# Mutating a nanobody against the AP-1 gamma-1 GAE domain

Our target is the GAE domain of human AP-1 complex subunit gamma-1: AGIPSITAYSKNGLKIEFTFERSNTNPSVTVITIQASNSTELDMTDFVFQAAVPKTFQLQLLSPSSSIVPAFNTGTITQVIKVLNPQKQQLRMRIKLTYNHKGSAMQDLAEVNNFP

Our starting nanobody, numbered sequentially rather than by an antibody scheme: EVQLVESGGGLVQPGGSLRLSCAASGFTFSDYDMSWVRQAPGKGLEWIGRINTGGGTKYNPSLKSLVTISRDNSKNTLYLQMNSLRAEDTATYYCARNDPEGYWGSDPLLGLDYWGQGTTVTVSS

Here is the predicted structure of the unmutated complex.
Amino acid sequence: AGIPSITAYSKNGLKIEFTFERSNTNPSVTVITIQASNSTELDMTDFVFQAAVPKTFQLQLLSPSSSIVPAFNTGTITQVIKVLNPQKQQLRMRIKLTYNHKGSAMQDLAEVNNFP
Amino acid sequence: EVQLVESGGGLVQPGGSLRLSCAASGFTFSDYDMSWVRQAPGKGLEWIGRINTGGGTKYNPSLKSLVTISRDNSKNTLYLQMNSLRAEDTATYYCARNDPEGYWGSDPLLGLDYWGQGTTVTVSS
């Protein structure tokens, strides 16, 4: 059975969706793939996604597919997060986004609370 | 309610020193790690450092030689001493409380739950 995806962030034309898999080799690990897309008319460059979780979890953030989120929803960045949740607690995550867009350095902090 | 109020900002010449204060209320100050953060005009937030409940400090490596964080638990006050200030140190400086849940990850800014309104430091020759 599939785990439903969520929209983790949607602001200023940047949208980040999380999709989920459970690890076959370790049932306490949830594998999250982020997909970042850009609906604006200009690329977002030097894109960096960072994450943090409460101390009862462990988080490993793997390398992203790219650092450019192309304009007009023409492509995405993907990146894998592995989350160890041995206590089976409701996941919560804080994220930091940085990128350059329209000649300006952009930064935002957000909280993701709608995990399945 | 948790309140953090920074003070001590102002105009200072390059090479000068300044001490910022942060008055805390609405929580048991001595039980919480505390951080300083700054934001230069037109730039993103930059974590400066953290002081734990026992007085131990950890600093952003790029700022370590310029700053000292201290606290006085009897006065519910956090301090930031800055020395040898440069034009690039012009910023709004924020006091912030570390989240007791211990949000840990790739950026220390994500571990902060309450912020002050900031105090502005201008370094100009």
């Amino acid at each position: 059975a599939g785990i439903p995806s969520i929209t983790a962030y949607s602001k200023n034309g940047l949208k980040i969706e999380f999709t989920f898999e459970r690890s076959n080799t370790n049932p306490s690990v949830t594998v999250i793939t982020i997909q970042a897309s850009n609906s604006t008319e200009l690329d977002m460059t030097d894109f960096v996604f960072q994450a943090a979780v409460p101390k009862t979890f462990q988080l490993q953030l793997l390398s992203p597919s790219s650092s450019i989120v192309p304009a007009f929803n023409t492509g995405t960045i993907t990146q894998v997060i592995k989350v160890l949740n041995p206590q089976k607690q409701q996941l919560r995550m804080r994220i930091k986004l940085t990128y350059n867009h329209k000649g300006s350095a952009m930064q935002d902090l957000a909280e993701v609370n709608n995990f399945p | 309610e948790v309140q953090l109020v920074e003070s001590g900002g102002g105009l200072v010449q390059p090479g000068g020193s300044l001490r910022l204060s942060c008055a805390a209320s609405g929580f048991t100050f001595s039980d919480y790690d505390m951080s300083w953060v700054r934001q230069a005009p037109g730039k993103g937030l930059e974590w400066i450092g953290r002081i734990n409940t026992g007085g131990g400090t950890k600093y952003n490596p790029s700022l370590k030689s310029l700053v000292t964080i201290s606290r006085d638990n009897s006065k519910n006050t956090l301090y930031l001493q800055m020395n040898s200030l440069r034009a690039e140190d012009t910023a709004t400086y924020y006091c912030a409380r570390n989240d007791p849940e211990g949000y840990w990850g790739s950026d220390p800014l994500l571990g902060l739950d309450y912020w002050g309104q900031g105090t502005t430091v201008t370094v100009s020759s």

Nothing here is measured in a lab: structures and outcomes alike are computed predictions.

1. We begin with E101D in the nanobody's CDR3, where E101 forms a salt bridge with target R92. The mutation is predicted to be neutral. Aspartate keeps the bridge, suggesting that either acid can reach, and binder W104 gains contact with target V53 and Q58. The starting design remains our template, the best design so far.

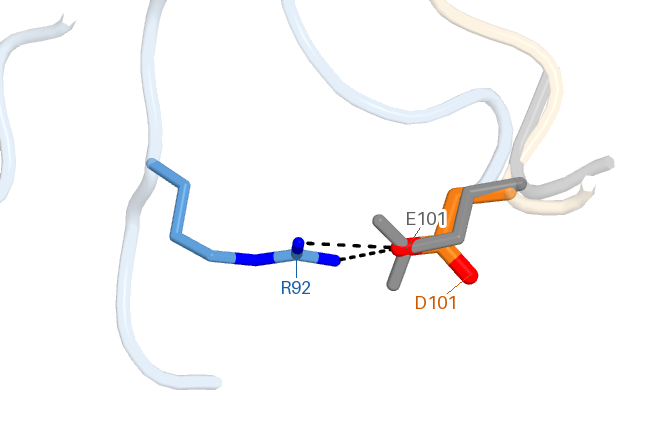
E101D beside target R92, with the old side chain in gray, the new in orange and the target in blue. Only one of the repeated predictions is pictured each time, with dashes for its possible hydrogen bonds; the text counts only contacts that most of the models share.

2. Next is W104E, at a CDR3 residue whose backbone hydrogen-bonds to that of target V53. Predicted binding is stronger, and this becomes the template. The backbone bond is unchanged, so the contacts don't explain the gain. Perhaps an acid suits nearby target K55 better than a large ring does, although no salt bridge appears.

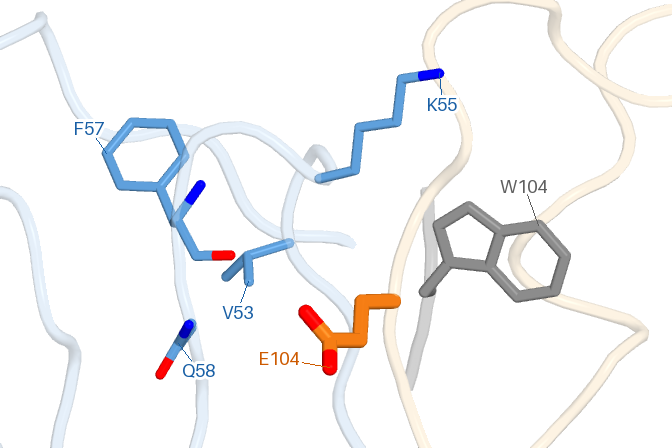
W104E with target V53, K55, F57 and Q58.

3. This round combines G56S/E104W/G105Y. G56, in CDR2, has no stable target contact; in CDR3, E104 bonds to target V53, and G105 grazes target A51 and A52. The combination is predicted to be strongly damaging, and we discard it. W104 now lies against target K55, F57 and Q58, and Y105 against A52, while binder S106 loses a hydrogen bond to target Q50. More contact need not help, though we can't single out one mutation.

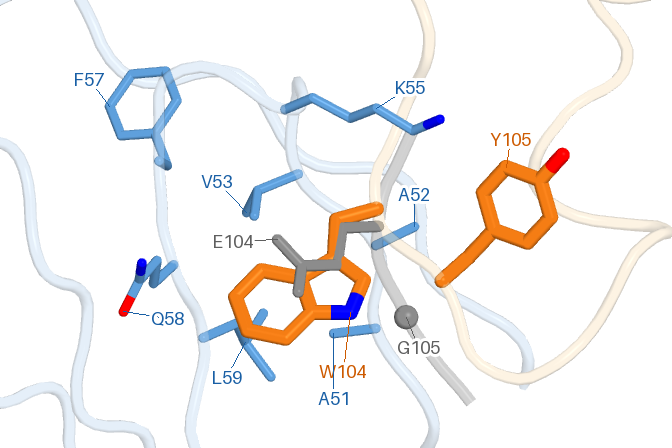
E104W/G105Y among target A51, A52, V53, K55, F57 and Q58.

4. We return to E101D, now with E104 in place and E101 still paired with target R92. Predicted binding is slightly stronger, so the template takes D101. It keeps the salt bridge and adds a backbone hydrogen bond with target K55. That bond, absent in round 1, may account for the small gain.

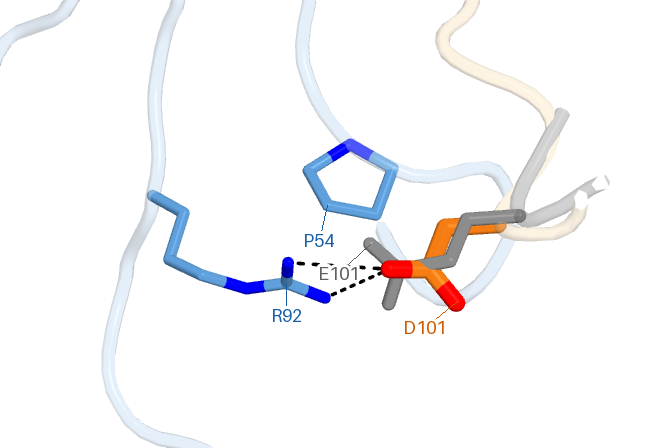
E101D with target P54 and R92.

5. Y103E replaces a CDR3 tyrosine that rests on target A52, V53, P54 and R94 and hydrogen-bonds to R92. It is predicted to be slightly deleterious, and the template stands. The ring's packing disappears, as do bonds from binder D101, G102 and E104. However, E103 takes over the backbone bond to target V53, and binder D99 pairs with target R92, which may cushion the loss.

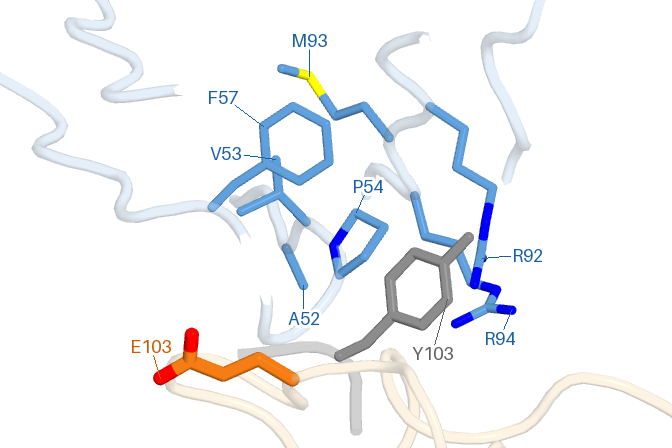
Y103E with target A52, V53, P54, R92 and R94.

6. Now consider G56S/K58Y/G111D. Neither CDR2 residue, G56 or K58, contacts the target consistently, and G111 in CDR3 only brushes target R94. Together the mutations are predicted to be beneficial, and all three enter the template. Their own contacts hardly change, but binder S106 gains a hydrogen bond to the backbone of target A51. An acid near target R94 plausibly helps, though the credit belongs to the set.

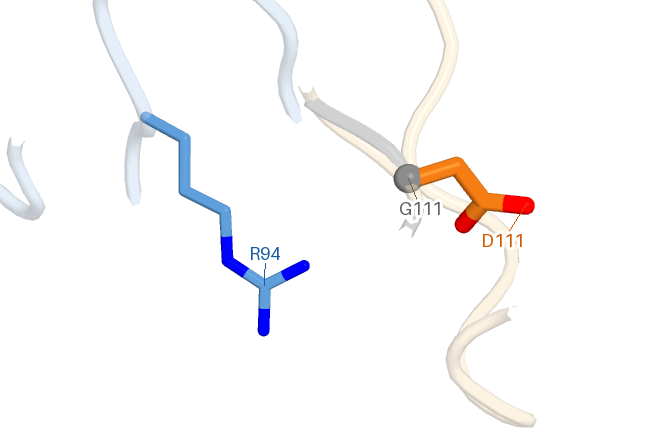
G111D near target R94.

7. P100D/Y103D/G105F falls entirely within CDR3. P100 lightly touches target K55, Y103 covers target A52, V53, P54, M93 and R94, and G105 skims target A51 and A52. Predicted binding is far weaker, and we keep the template. The nanobody can't be placed reliably, so there are no new contacts to interpret. Losing the ring at 103 and crowding position 105 could both contribute.

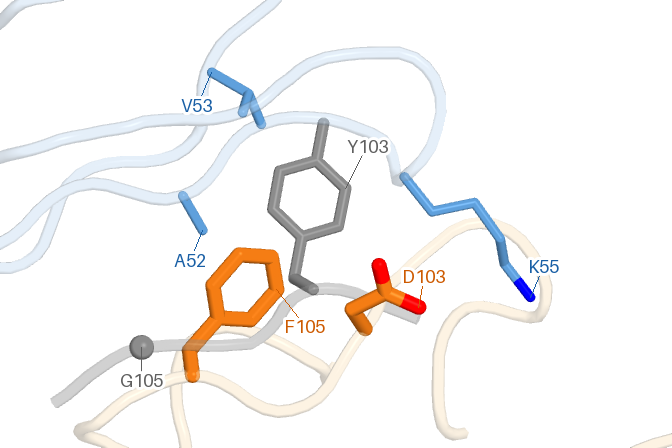
Y103D/G105F with target A52, V53 and K55, the old binder superimposed on the new pose.

8. With Y103W, a larger aromatic replaces the tyrosine on that same target patch. This is predicted to be damaging, so tyrosine stays. Tryptophan covers the patch and packs against target R92 too, but binder D101 and E104 each lose a contact with target K55. The extra bulk may push the neighboring loop out of position.

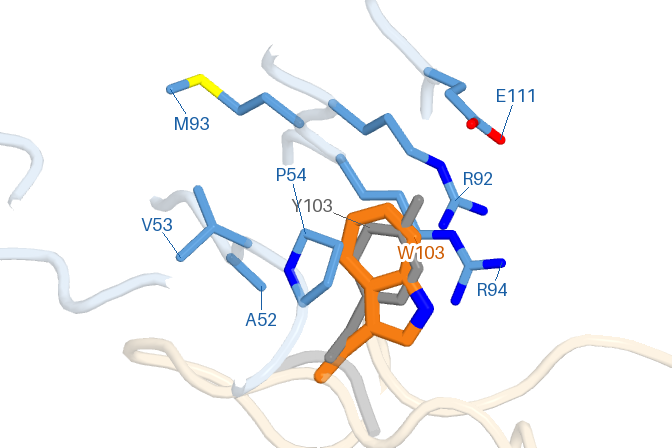
Y103W with target A52, V53, P54, R92, M93 and R94.

9. G102Q adds a side chain where the CDR3 backbone hydrogen-bonds to that of target K55. The mutation is predicted to be tolerated, with no real gain, and the template is unchanged. Glutamine preserves the bond and leans on K55, while binder L109 loses touch with target K96. The backbone seems to do the work here.

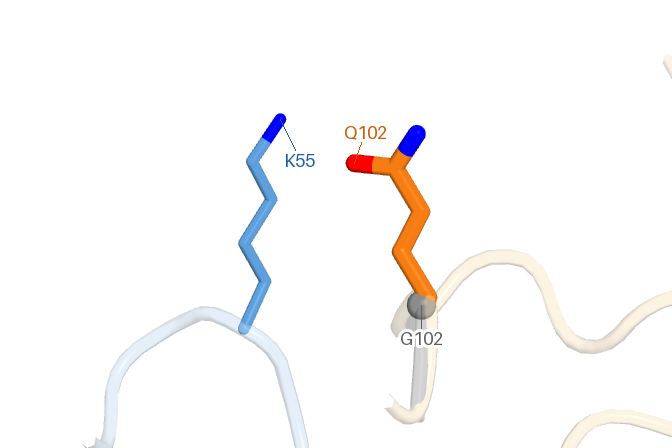
G102Q beside target K55.

10. Y103K puts a lysine where the ring spans target A52 to P54, M93 and R94. Predicted binding is much weaker, and we keep Y103. Lysine packs only against target A52, and binder D101 and G102 lose their backbone bonds to target K55. Glutamate also gave up the ring but cost much less, so positive charge near target R92 and R94 is probably an added burden.

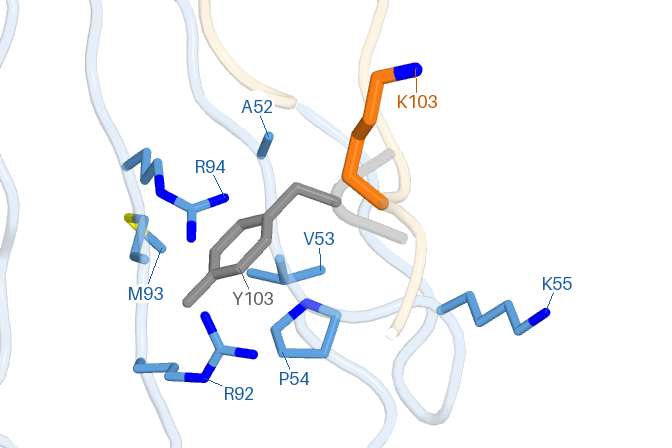
Y103K among target A52, V53, P54, K55, R92 and R94.

11. Here is E104W alone. In this template, E104 bonds to the backbone of target V53 and rests against K55. The reversal is predicted to be strongly deleterious, so glutamate stays. Tryptophan retains both contacts, but binder D101 loses its bond to target K55 and Y103 its contact with target M93. The acid may both complement the lysine and help the loop sit well.

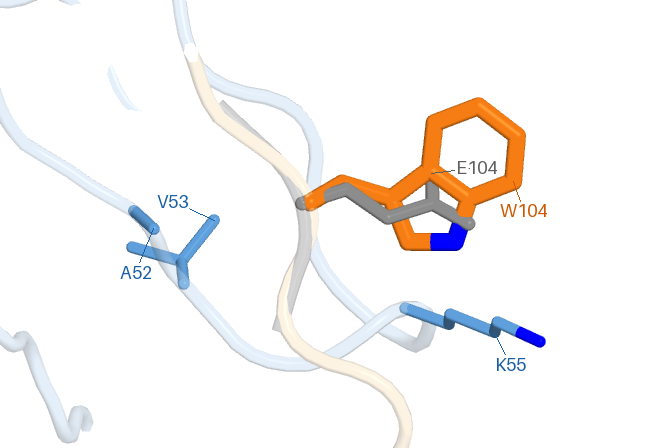
E104W with target A52, V53 and K55.

12. We take G105Y by itself, at the glycine that just grazes target A51 and A52. Predicted binding is far weaker, and the template holds. Tyrosine meets target A52 and hydrogen-bonds to R94, but the nanobody shifts. Binder D99 loses its salt bridge to target R94, and framework L45 its bond to target Q107. There is probably no room for a ring in the original pose.

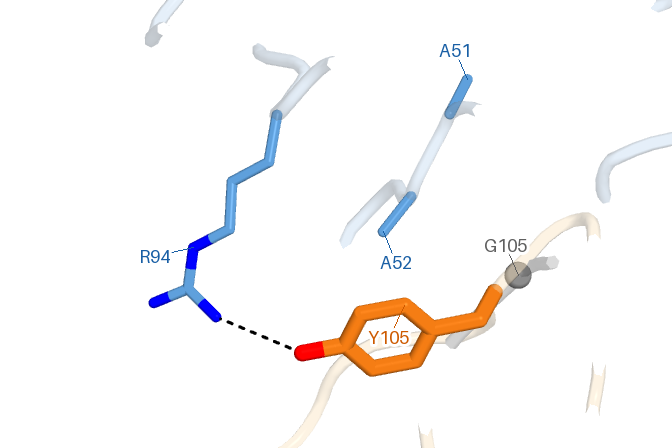
G105Y with target A51, A52 and R94.

13. D101G/E104L/S106Q alters three CDR3 residues. D101 bonds with target R92 and K55, E104 contacts target V53 and K55, and S106 hydrogen-bonds to target Q50 and A51. The set is predicted to be damaging and is not kept. L104 and Q106 preserve their predecessors' contacts, whereas G101 loses both bonds. Removing two acids beside a basic surface is a likely cost, but the effects can't be separated.

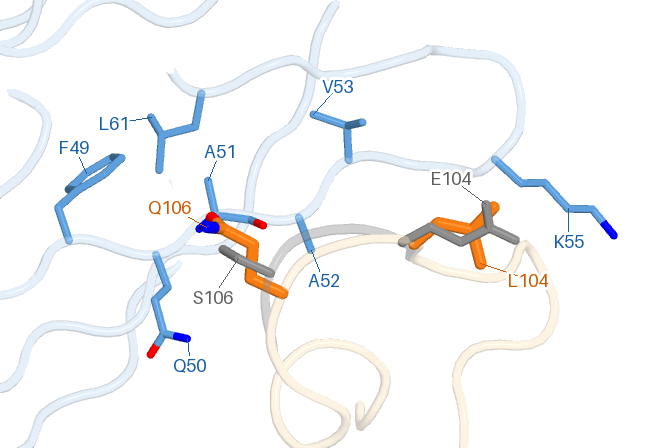
E104L/S106Q with target Q50, A51, A52, V53 and K55.

14. In Y58N/D101E/E104W, CDR2's Y58 starts without a lasting target contact, D101 engages target K55 and R92, and E104 meets target V53 and K55. Predicted binding comes out weaker, leaving the template as it is. E101 keeps the salt bridge and touches target P54 but lacks the K55 backbone bond, while W104 retains that position's contacts. Round 11 makes tryptophan a suspect, without settling its share here.

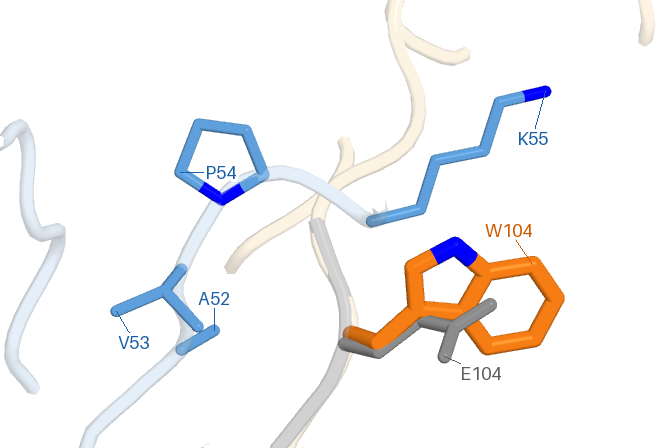
E104W with target A52, V53, P54 and K55.

15. L112A trims a CDR3 leucine that scarcely reaches target R94. It is predicted to be slightly deleterious, so leucine remains. The backbone of A112 gains a hydrogen bond to R94, while binder E104 loses its packing against target K55. These contacts offer no clear explanation, though leucine may help support the loop.

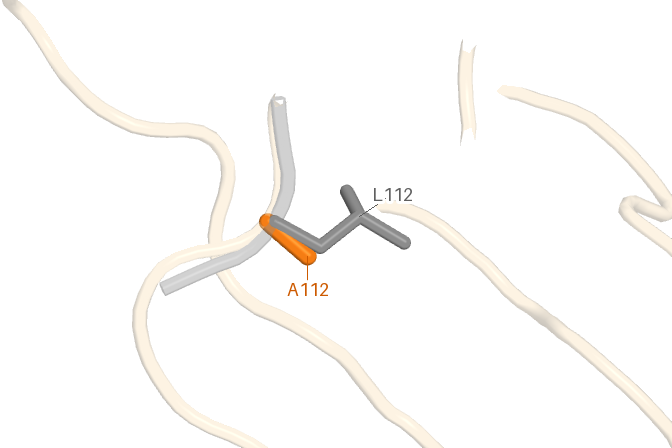
L112A, with no target residue near enough to be drawn.

16. D107W replaces a CDR3 aspartate that lies against target K96 and forms a salt bridge with it. Predicted binding is much weaker, and we retain D107. No trustworthy pose emerges. The lost charge pair, the added bulk or both could be responsible.

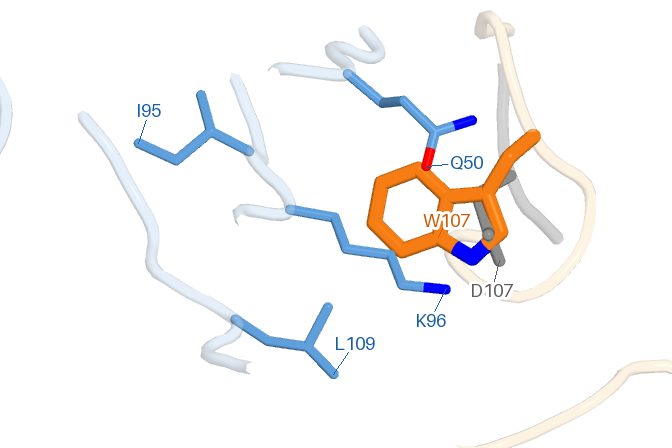
D107W with target Q50, I95, K96 and L109.

17. L110K changes a CDR3 leucine nestled among target A51, A52, R94, I95 and K96, its backbone bonded to R94. The mutation is predicted to be severely damaging and is dropped. The nanobody's placement is again uncertain. Presumably lysine sacrifices hydrophobic packing while bringing positive charge between two basic target residues.

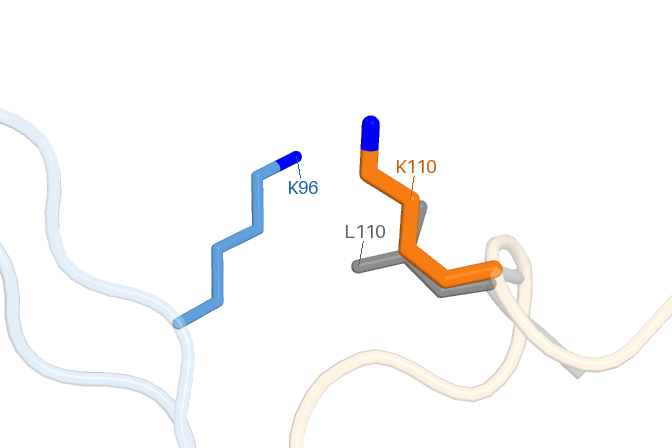
L110K with target K96, the old binder superimposed on the new pose.

18. D111R reverses the charge of a CDR3 residue in glancing contact with target R94. Predicted binding is weaker, so the template keeps D111. Arginine hardly touches R94 either, but binder D101 loses its bond to target K55 and Y103 its contact with target M93. Repulsion from R94 may unsettle the loop even without close contact.

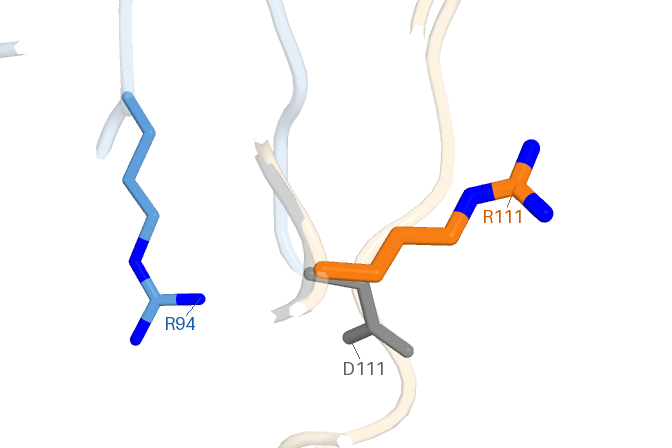
D111R near target R94.

The best design overall is the template from round 6, carrying G56S/K58Y/E101D/W104E/G111D. Its predicted binding is far stronger than the starting nanobody's, and its interface is modelled with confidence.

Here is its sequence: EVQLVESGGGLVQPGGSLRLSCAASGFTFSDYDMSWVRQAPGKGLEWIGRINTGGSTYYNPSLKSLVTISRDNSKNTLYLQMNSLRAEDTATYYCARNDPDGYEGSDPLLDLDYWGQGTTVTVSS

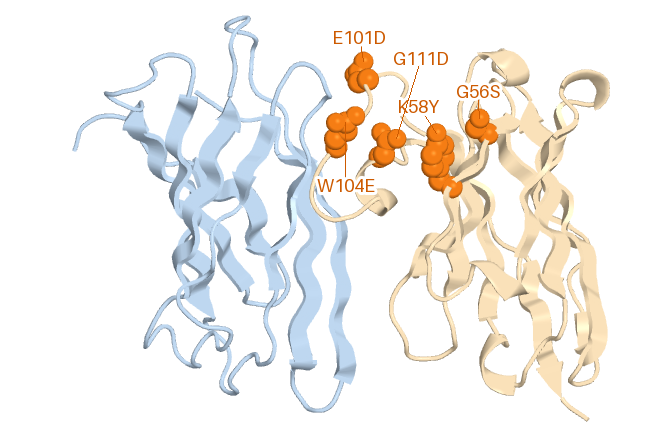
The final complex, with the target in pale blue, the binder in pale orange and side chains that differ from the start as orange spheres.

So what does this target want? The predictions favor an acidic CDR3 surrounding two packing residues. Tyrosine is the best residue tried at binder position 103, covering target A52, V53, P54, M93 and R94, and leucine at 110 fits the adjoining patch. Around them, binder D99, D101 and D107 pair with target R94, R92 and K96 respectively. Acids are also preferred over tryptophan at 104 and over arginine at 111.

Backbone hydrogen bonds from binder 101, 102, 104 and 106 fasten the loop along target K55, V53 and A51, and position 102 has room for glutamine. The predictions favor keeping glycine at 105, and avoiding tryptophan at 103, 104 and 107 and positive charge at 103, 110 and 111. On this surface, they reward matching the charge and preserving the loop's fit more than adding contacts.